# Recognizing a strand edge on S-ribosylhomocysteine lyase

An exposed β-strand poses a particular chemical problem. Its backbone offers hydrogen bonds to almost any partner strand, so specificity must come from side chains that fit the surrounding mix of nonpolar and charged groups. Here the site belonged to bacterial S-ribosylhomocysteine lyase, and the partner was a 90-residue minibinder. Nothing was measured; all structures and outcomes were computed predictions.

Target sequence: MVKVESFELDHTKVKAPYVRKAGIKIGPKGDIVSKFDLRFVQPNKELLSDKGMHTLEHFLAGFMREKLDDVIDISPMGCKTGFYLTSFGDIDVKDIIEALEYSLSKVLEQEEIPAANELQCGSAKLHSLELAKSHAKQVLENGISDKFYVE

Starting binder: GIFDFQGYELLLEPEEDKENGVFRVYVWYIDPDTGEEKFVAIVTVETKDGENSYDIEYEQYAIPDFQNLEWYRFVIDKSDQLIDEYKANQ

A model of the two together, with the target as the first chain:
């Protein structure tokens, strides 16, 4: 067996929030697929709330595509510290960061949850929009780096 | 082989994995001050019916700004060149 050095990220050496280009695949017909980590909170120290992350996933799916033309998928990380983004093409990390900043700023502009305003619900005081905005605000205040590694 | 990319000196070393039917090209950055070889990427190249596909995994710890450079096209081109040279010398 050939020894192959692993590219597993050392989560103890990163500082969130950041965007990391994790890999590139090029198919036999020339199609390019790139994968990015959108890390929101510090691994092993913080978690995104389930409701906040679910609401963010919904908003990011739309808002990110307003700035990026070829997004294949945006999905939550199992560790609850961020999202994966997969796209056709090789997208500059700085363009991903700009799209994410735009998207999180748009989340902050959401004043109402449509279902709560037009359809009365029993838990109007506690909904995922509030948690999503809290996470978005925290990420924007901390700043999103293209230099994910610290030492 | 050693190549210059935008002032970065890169060492690319091909290895044939006959068992899996691929080539792997290991990419190292040569620190100009120390000569240290710092591991940067693995390019896996699979050829079927004369068509290549590439799976590139890279680590940016050695060069923190590297993800902001479009180095993969350069590395793919040089990987193909090295693999062709390897095959010609079999």
């Amino acid at each position: 067996m050939v020894k192959v050095e692993s590219f597993e990220l050392d989560h103890t050496k990163v500082k969130a929030p950041y965007v990391r280009k994790a890999g590139i695949k090029i198919g036999p017909k020339g199609d390019i697929v790139s994968k990015f980590d959108l890390r929101f909170v510090q691994p092993n120290k913080e978690l995104l709330s389930d409701k906040g992350m679910h609401t963010l996933e919904h908003f990011l799916a739309g808002f990110m595509r307003e700035k990026l033309d070829d997004v294949i998928d945006i999905s939550p990380m199992g560790c609850k510290t961020g999202f994966y983004l997969t796209s056709f093409g090789d997208i500059d990390v700085k363009d991903i960061i700009e799209a994410l900043e735009y998207s999180l700023s748009k989340v902050l502009e959401q004043e109402e949850i449509p279902a709560a305003n037009e359809l009365q619900c029993g838990s109007a005081k506690l909904h995922s929009l509030e948690l999503a905005k809290s996470h978005a605000k925290q990420v924007l205040e901390n700043g999103i780096s293209d230099k994910f590694y610290v030492e | 082989g050693i190549f210059d990319f935008q002032g970065y000196e890169l060492l690319l070393e091909p290895e044939e994995d006959k068992e899996n039917g691929v080539f792997r090209v290991y990419v190292w950055y040569i620190d100009p001050d120390t000569g240290e070889e710092k591991f940067v990427a693995i390019v896996t190249v699979e050829t079927k019916d004369g068509e290549n596909s590439y799976d590139i995994e890279y680590e940016q710890y050695a060069i923190p700004d590297f993800q902001n450079l479009e180095w993969y096209r350069f590395v793919i081109d040089k990987s193909d060149q090295l693999i062709d040279e390897y095959k010609a010398n079999q």

In the starting model, the binder's fifth strand paired with the target's backbone at I24 and I26. Each candidate was made from the running best and compared with it. Residues below are the binder's unless assigned to the target.

## E51->D and Y54->E

The predicted effect of E51->D with Y54->E on binding was strongly unfavorable. On the fifth strand, E51 had grazed target P28, while Y54 had paired backbones with target I26 and packed against it. The candidate could not be placed reliably. A carboxylate would be a poor substitute for a ring beside isoleucine, although neither mutation was tested alone.

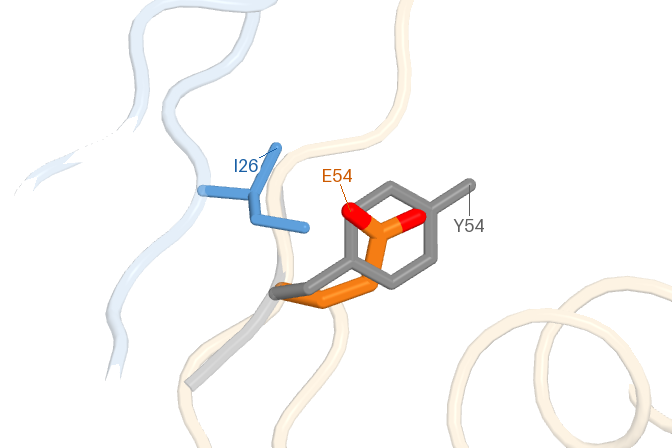
Y54->E beside target I26, with the old side chain gray, the new one orange and target residues blue. In every panel, a dashed line is a polar contact in that particular model; only those that persist from model to model count as bonds in the text.

## W28->Q and F39->P

The candidate with W28->Q and F39->P was expected to bind far more tightly, and it became the running best. Position 28, on the third strand, had no stable target contact before or after, and position 39, on the fourth, lost its packing against target F7. The binder shifted, bringing Y58 against target A22 while S53 and Q60 lost packing. Removing bulky rings may have allowed better seating, but the contacts did not establish this.

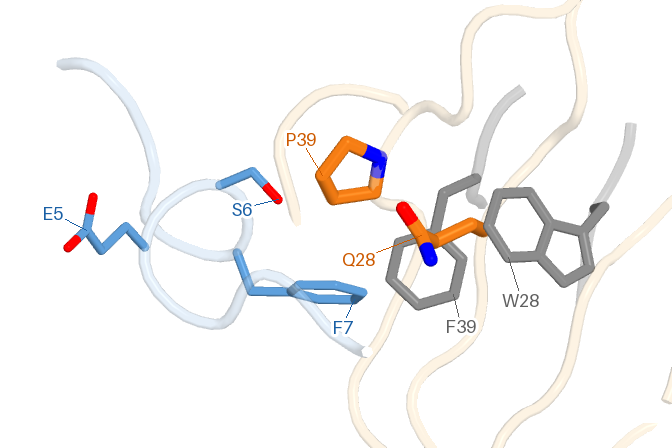
F39->P and W28->Q with target E5, S6 and F7.

## A41->S and I42->L

In the model, A41->S with I42->L seemed to hurt binding badly, and the pair was dropped. Both fourth-strand positions went from no stable contact to brushing target F7, while E51 lost its packing on target P28. Leucine favors strands less than isoleucine does, which may have contributed.

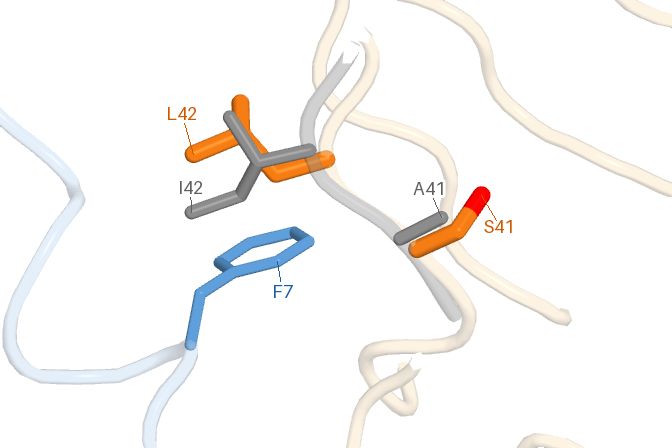
I42->L and A41->S with target F7.

## E13->G and Y26->L

For E13->G with Y26->L, the computed verdict was an impaired binder. Neither original residue had held a stable contact, and L26, on the third strand, actually gained packing against target F7. That left the loss unexplained, though glycine may have loosened the second strand. Neither mutation was kept.

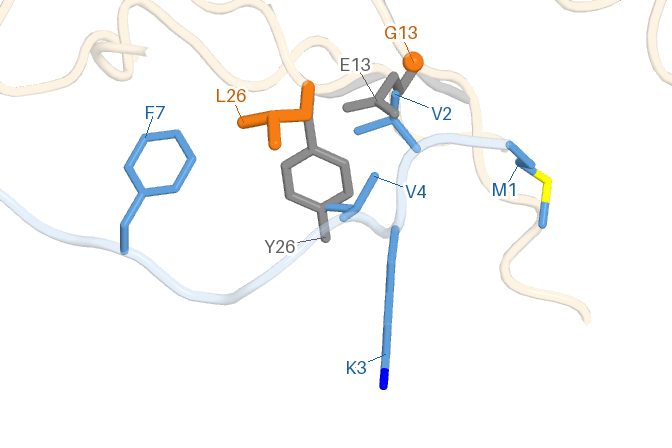
Y26->L and E13->G with target M1 through V4 and F7.

## E13->L and Q60->V

E13->L with Q60->V had essentially no predicted effect on binding, and the running best stood. Position 13 stayed clear of the target. In the loop after the fifth strand, valine replaced glutamine's glancing contacts with packing on target L9 and Y149, and E59 gained a hydrogen bond to the backbone of target L9. These additions brought no net advantage.

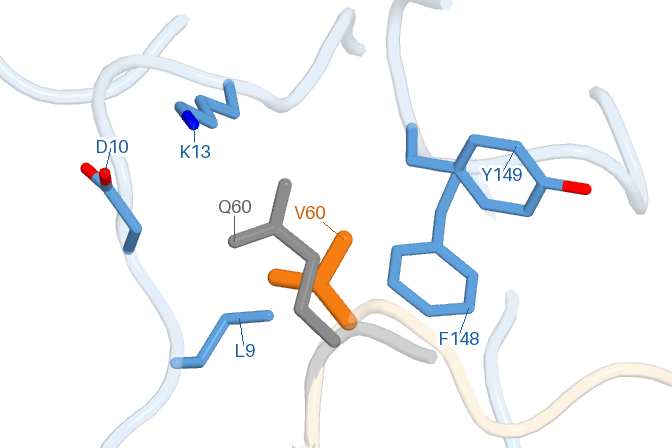
Q60->V with target L9, D10, K13, F148 and Y149.

## P39->F and Y72->F

The candidate with P39->F and Y72->F was expected to bind far less tightly and was discarded. Y72, on the binder's helix, had packed against target I24 and I26 while hydrogen-bonding to target K21 and D90. Phenylalanine kept the isoleucine packing but had no hydroxyl for those bonds. The restored F39, like the proline, made no stable contact, yet it undid part of an earlier gain's changes, so either mutation could have been responsible.

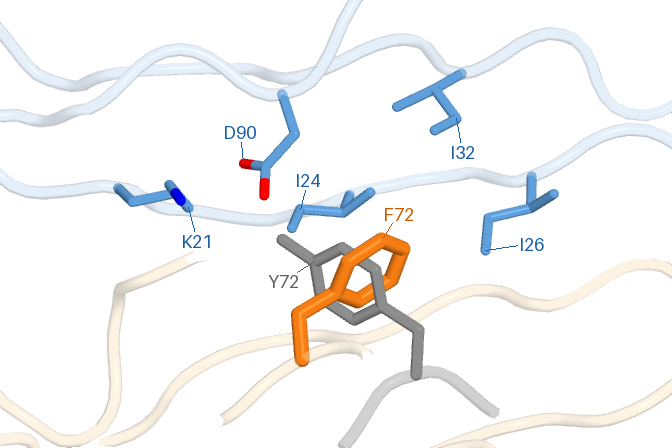
Y72->F with target K21, I24, I26, I32 and D90.

## A41->M and Q60->E

A41->M with Q60->E appeared to weaken modelled binding greatly and was not retained. Position 41 remained out of contact, while E60 settled against target Y149. A negative charge near target D10 may have been costly, as may extra bulk on the fourth strand.

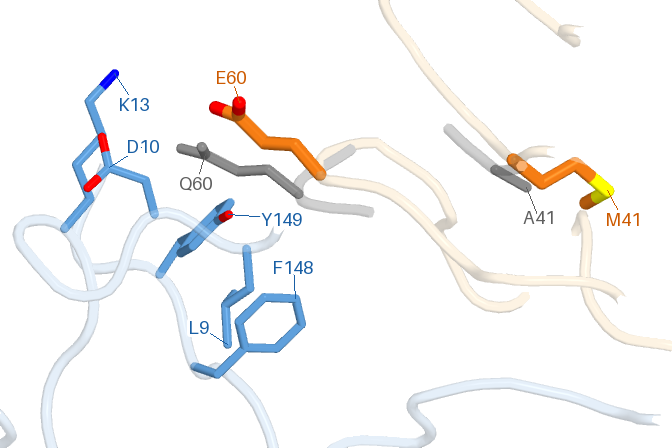
Q60->E and A41->M with target L9, D10, K13, F148 and Y149.

## A41->F and Y72->K

The prediction for A41->F with Y72->K was an impaired binder, leaving the running best unchanged. F41 found no stable contact. K72 preserved packing on target I24 and I26 and formed a salt bridge with target D90, but lost the hydrogen bond to target K21. Lysine may have suited the aspartate better than it suited the neighboring positive charge.

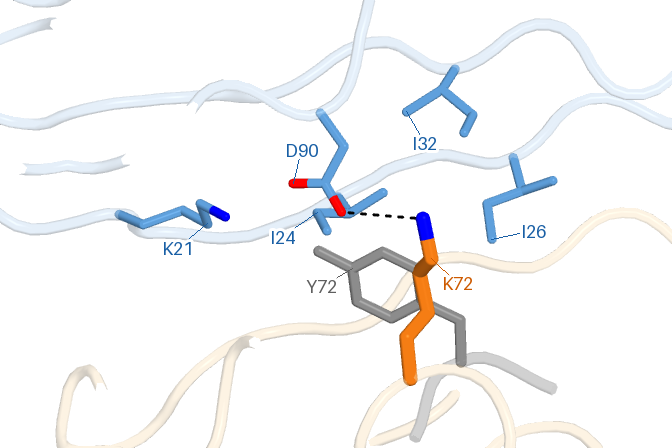
Y72->K with target K21, I24, I26, I32 and D90.

## E13->D and Y72->W

The computed effect of E13->D with Y72->W was about neutral, and neither was adopted. Position 13 again made no stable contact. W72 lost the bond to target K21, but hydrogen-bonded to target D90 and extended the packing on target I24 and I26 to I32. An aromatic ring bearing a hydrogen-bond donor apparently supplied much of what tyrosine had.

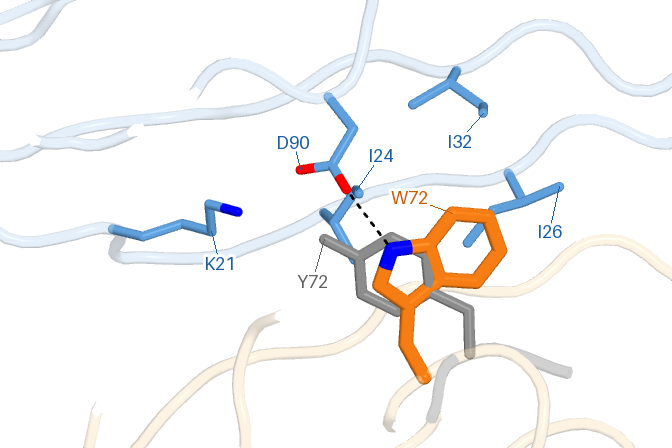
Y72->W with target K21, I24, I26, I32 and D90.

## Y58->F and I76->T

The candidate with Y58->F and I76->T was predicted to bind more tightly and became the running best. On the fifth strand, F58 retained packing along target K21 to G23 and backbone pairing with target A22. It added packing on target I24 and a backbone hydrogen bond with target R20. Helix position 76 only grazed target I26 before and after. Losing the hydroxyl plausibly let the ring settle better, though a contribution from T76 could not be excluded.

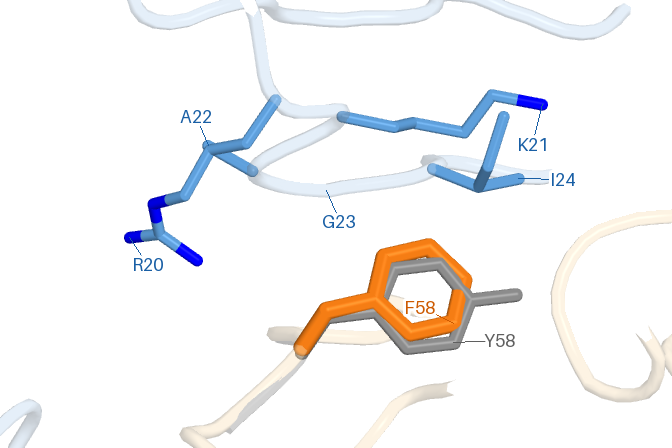
Y58->F with target R20 through I24.

## N52->W and S53->W

N52->W with S53->W seemed neutral for predicted binding and was not carried forward. On the fifth strand, W52 made only glancing contacts, as asparagine had, and W53 added target P28 to the existing packing on target G27. The large rings probably remained too exposed to contribute much.

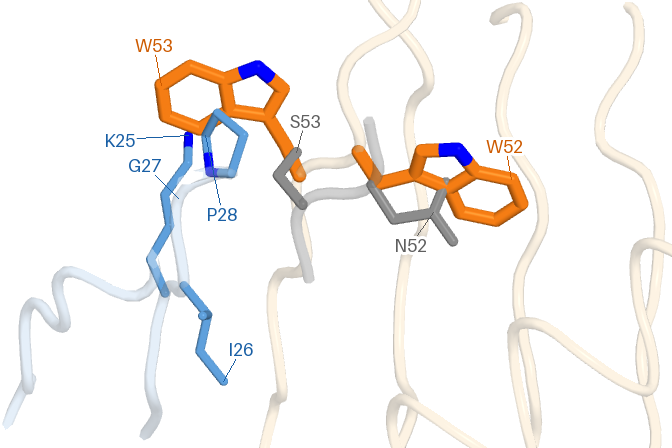
S53->W and N52->W with target K25 through P28.

## F58->Y and Q60->W

For F58->Y with Q60->W, the modelled verdict was a weaker binder, and the running best stood. Y58 gave up the contacts with target R20 and I24. Q60, which in the running best hydrogen-bonded to the backbone of target D10 and K13, gave way to a ring packing on target K13 and Y149. E13 and Y26 also lost contacts they had by then acquired, both with target V2 and Y26 with target F7. Any of these losses could have mattered.

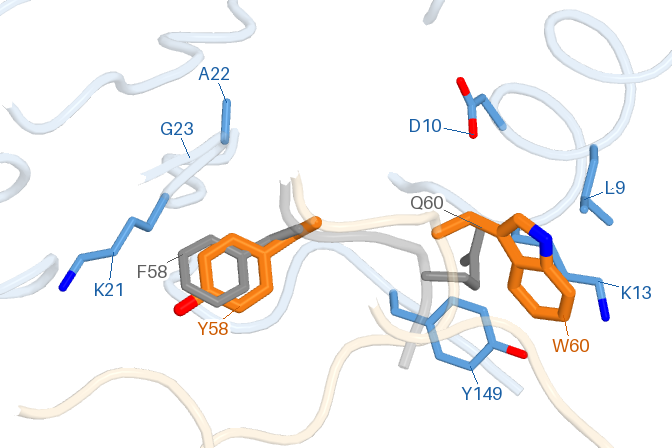
F58->Y and Q60->W with target L9, D10, K13, K21 through G23 and Y149.

## S53->L and Q60->Y

S53->L with Q60->Y had an unfavorable predicted effect and was set aside. L53 lost serine's packing on target G27. Y60 packed on target L9, D10 and F148 and kept the bond to the D10 backbone, but not to K13. Contacts of E13 and Y26 with the target's N-terminal segment again disappeared, suggesting that local packing came at a wider cost.

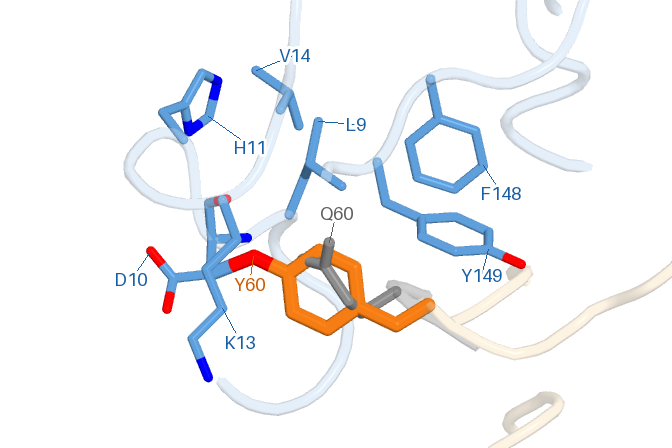
Q60->Y with target L9, D10, K13, F148 and Y149 among the residues drawn.

## F58->Y and Q67->L

The candidate with F58->Y and Q67->L was expected to bind far less tightly and was rejected. F58 had lain along target R20 to I24, and loop residue Q67 had packed on target K21 and shared a backbone hydrogen bond with it. No reliable complex emerged after mutation. Because earlier designs had docked with Y58, suspicion fell mainly on the nonpolar leucine.

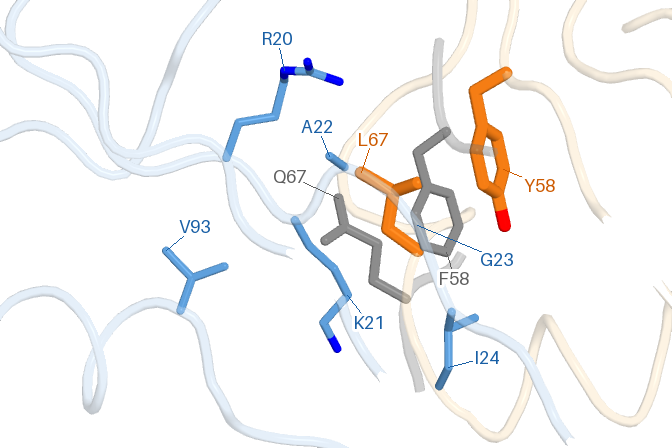
F58->Y and Q67->L with target R20 through I24 and V93.

## V40->A and Q60->M

V40->A with Q60->M seemed to hurt computed binding and was dropped. On the fourth strand, alanine lost valine's light touch on target F7. M60 packed against target L9, D10, K13 and Y149 without glutamine's hydrogen bonds, and contacts elsewhere with target V2 and F7 were lost. Nonpolar packing apparently did not compensate.

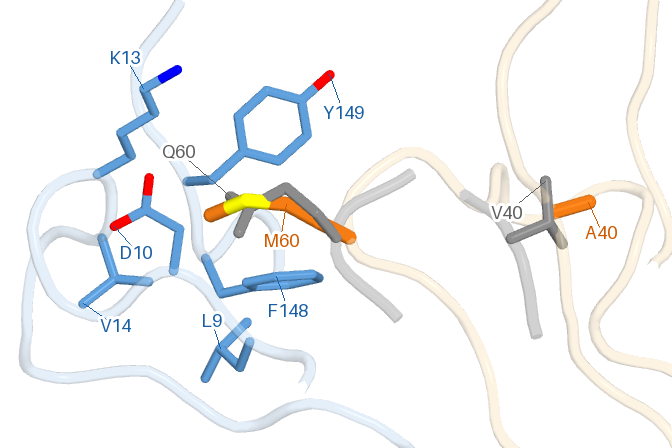
Q60->M and V40->A with target L9, D10, K13, V14, F148 and Y149.

## V40->A and E57->D

The predicted verdict on V40->A with E57->D was an impaired binder, so neither was kept. A40 again lost touch with target F7, and E13 and Y26 lost their packing. On the fifth strand, E57 had skimmed target A22 and G23, whereas D57 lay against target E5, where like charges probably repelled.

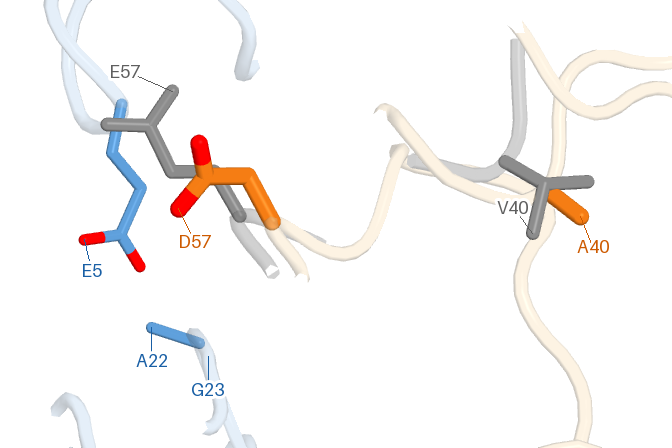
E57->D and V40->A with target E5, A22 and G23.

## A41->K and E59->F

The modelled effect of A41->K with E59->F was strongly unfavorable, and the running best stood. K41 lost alanine's slight contact with target F7, and loop position 59 moved its packing from target F7 to E8, an acidic partner ill suited to a phenyl ring. E13 and Y26 also disengaged, suggesting a disturbed fit around target V2 and F7.

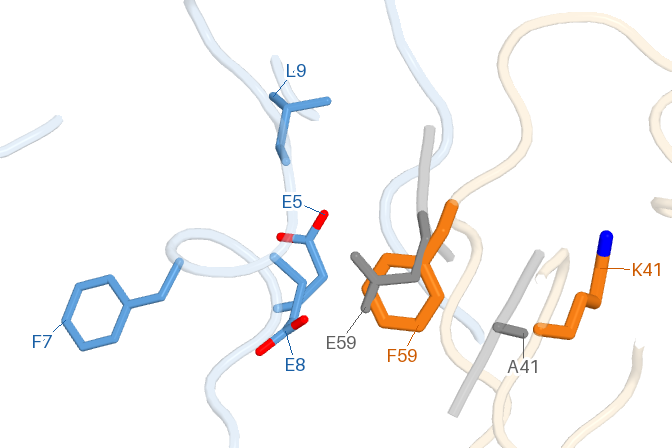
E59->F and A41->K with target E5, F7, E8 and L9.

## The overall best design

The best design carried W28->Q, F39->P, Y58->F and I76->T. Its predicted binding ranked far above that of the start, and its interface was modelled with confidence.

Final binder: GIFDFQGYELLLEPEEDKENGVFRVYVQYIDPDTGEEKPVAIVTVETKDGENSYDIEFEQYAIPDFQNLEWYRFVTDKSDQLIDEYKANQ

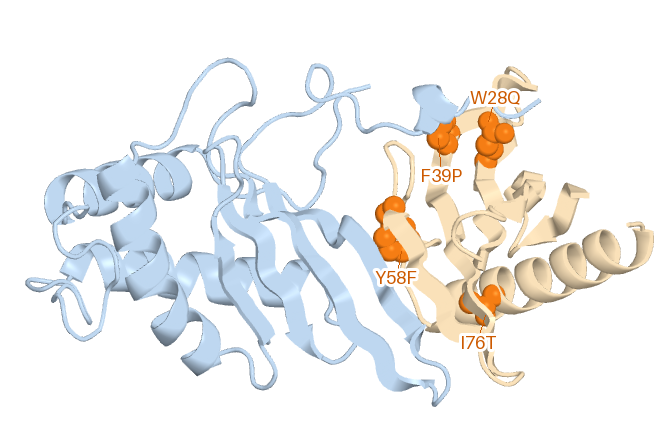
The final complex, with the target pale blue, the binder pale orange and side chains that differ from the start as orange spheres.

## What the target asked of a binder

The predictions favored a strand whose Y54, I56 and F58 paired with the backbone of target I26, I24 and A22 while covering that edge with aromatic or aliphatic side chains. Position 72 was best served by a ring able to hydrogen-bond to target D90, either tyrosine or tryptophan. Glutamine suited loop positions 60 and 67, engaging target D10 and K13 from the former and K21 from the latter, although valine was tolerated at 60. Around target V2 and F7, the favored surface comprised E13, Y26, Q28, P39, I42 and E59, with the smaller pair at 28 and 39 preferred to the original aromatics.

The predictions disfavored candidates with glutamate at 54 or 60, aspartate at 57, leucine at 67, large side chains at 60, alanine at 40, or any tested replacement of A41. Since mutations came in pairs, these preferences remained inferences. Added packing alone was no reliable guide to better predicted binding, especially where it displaced hydrogen bonds.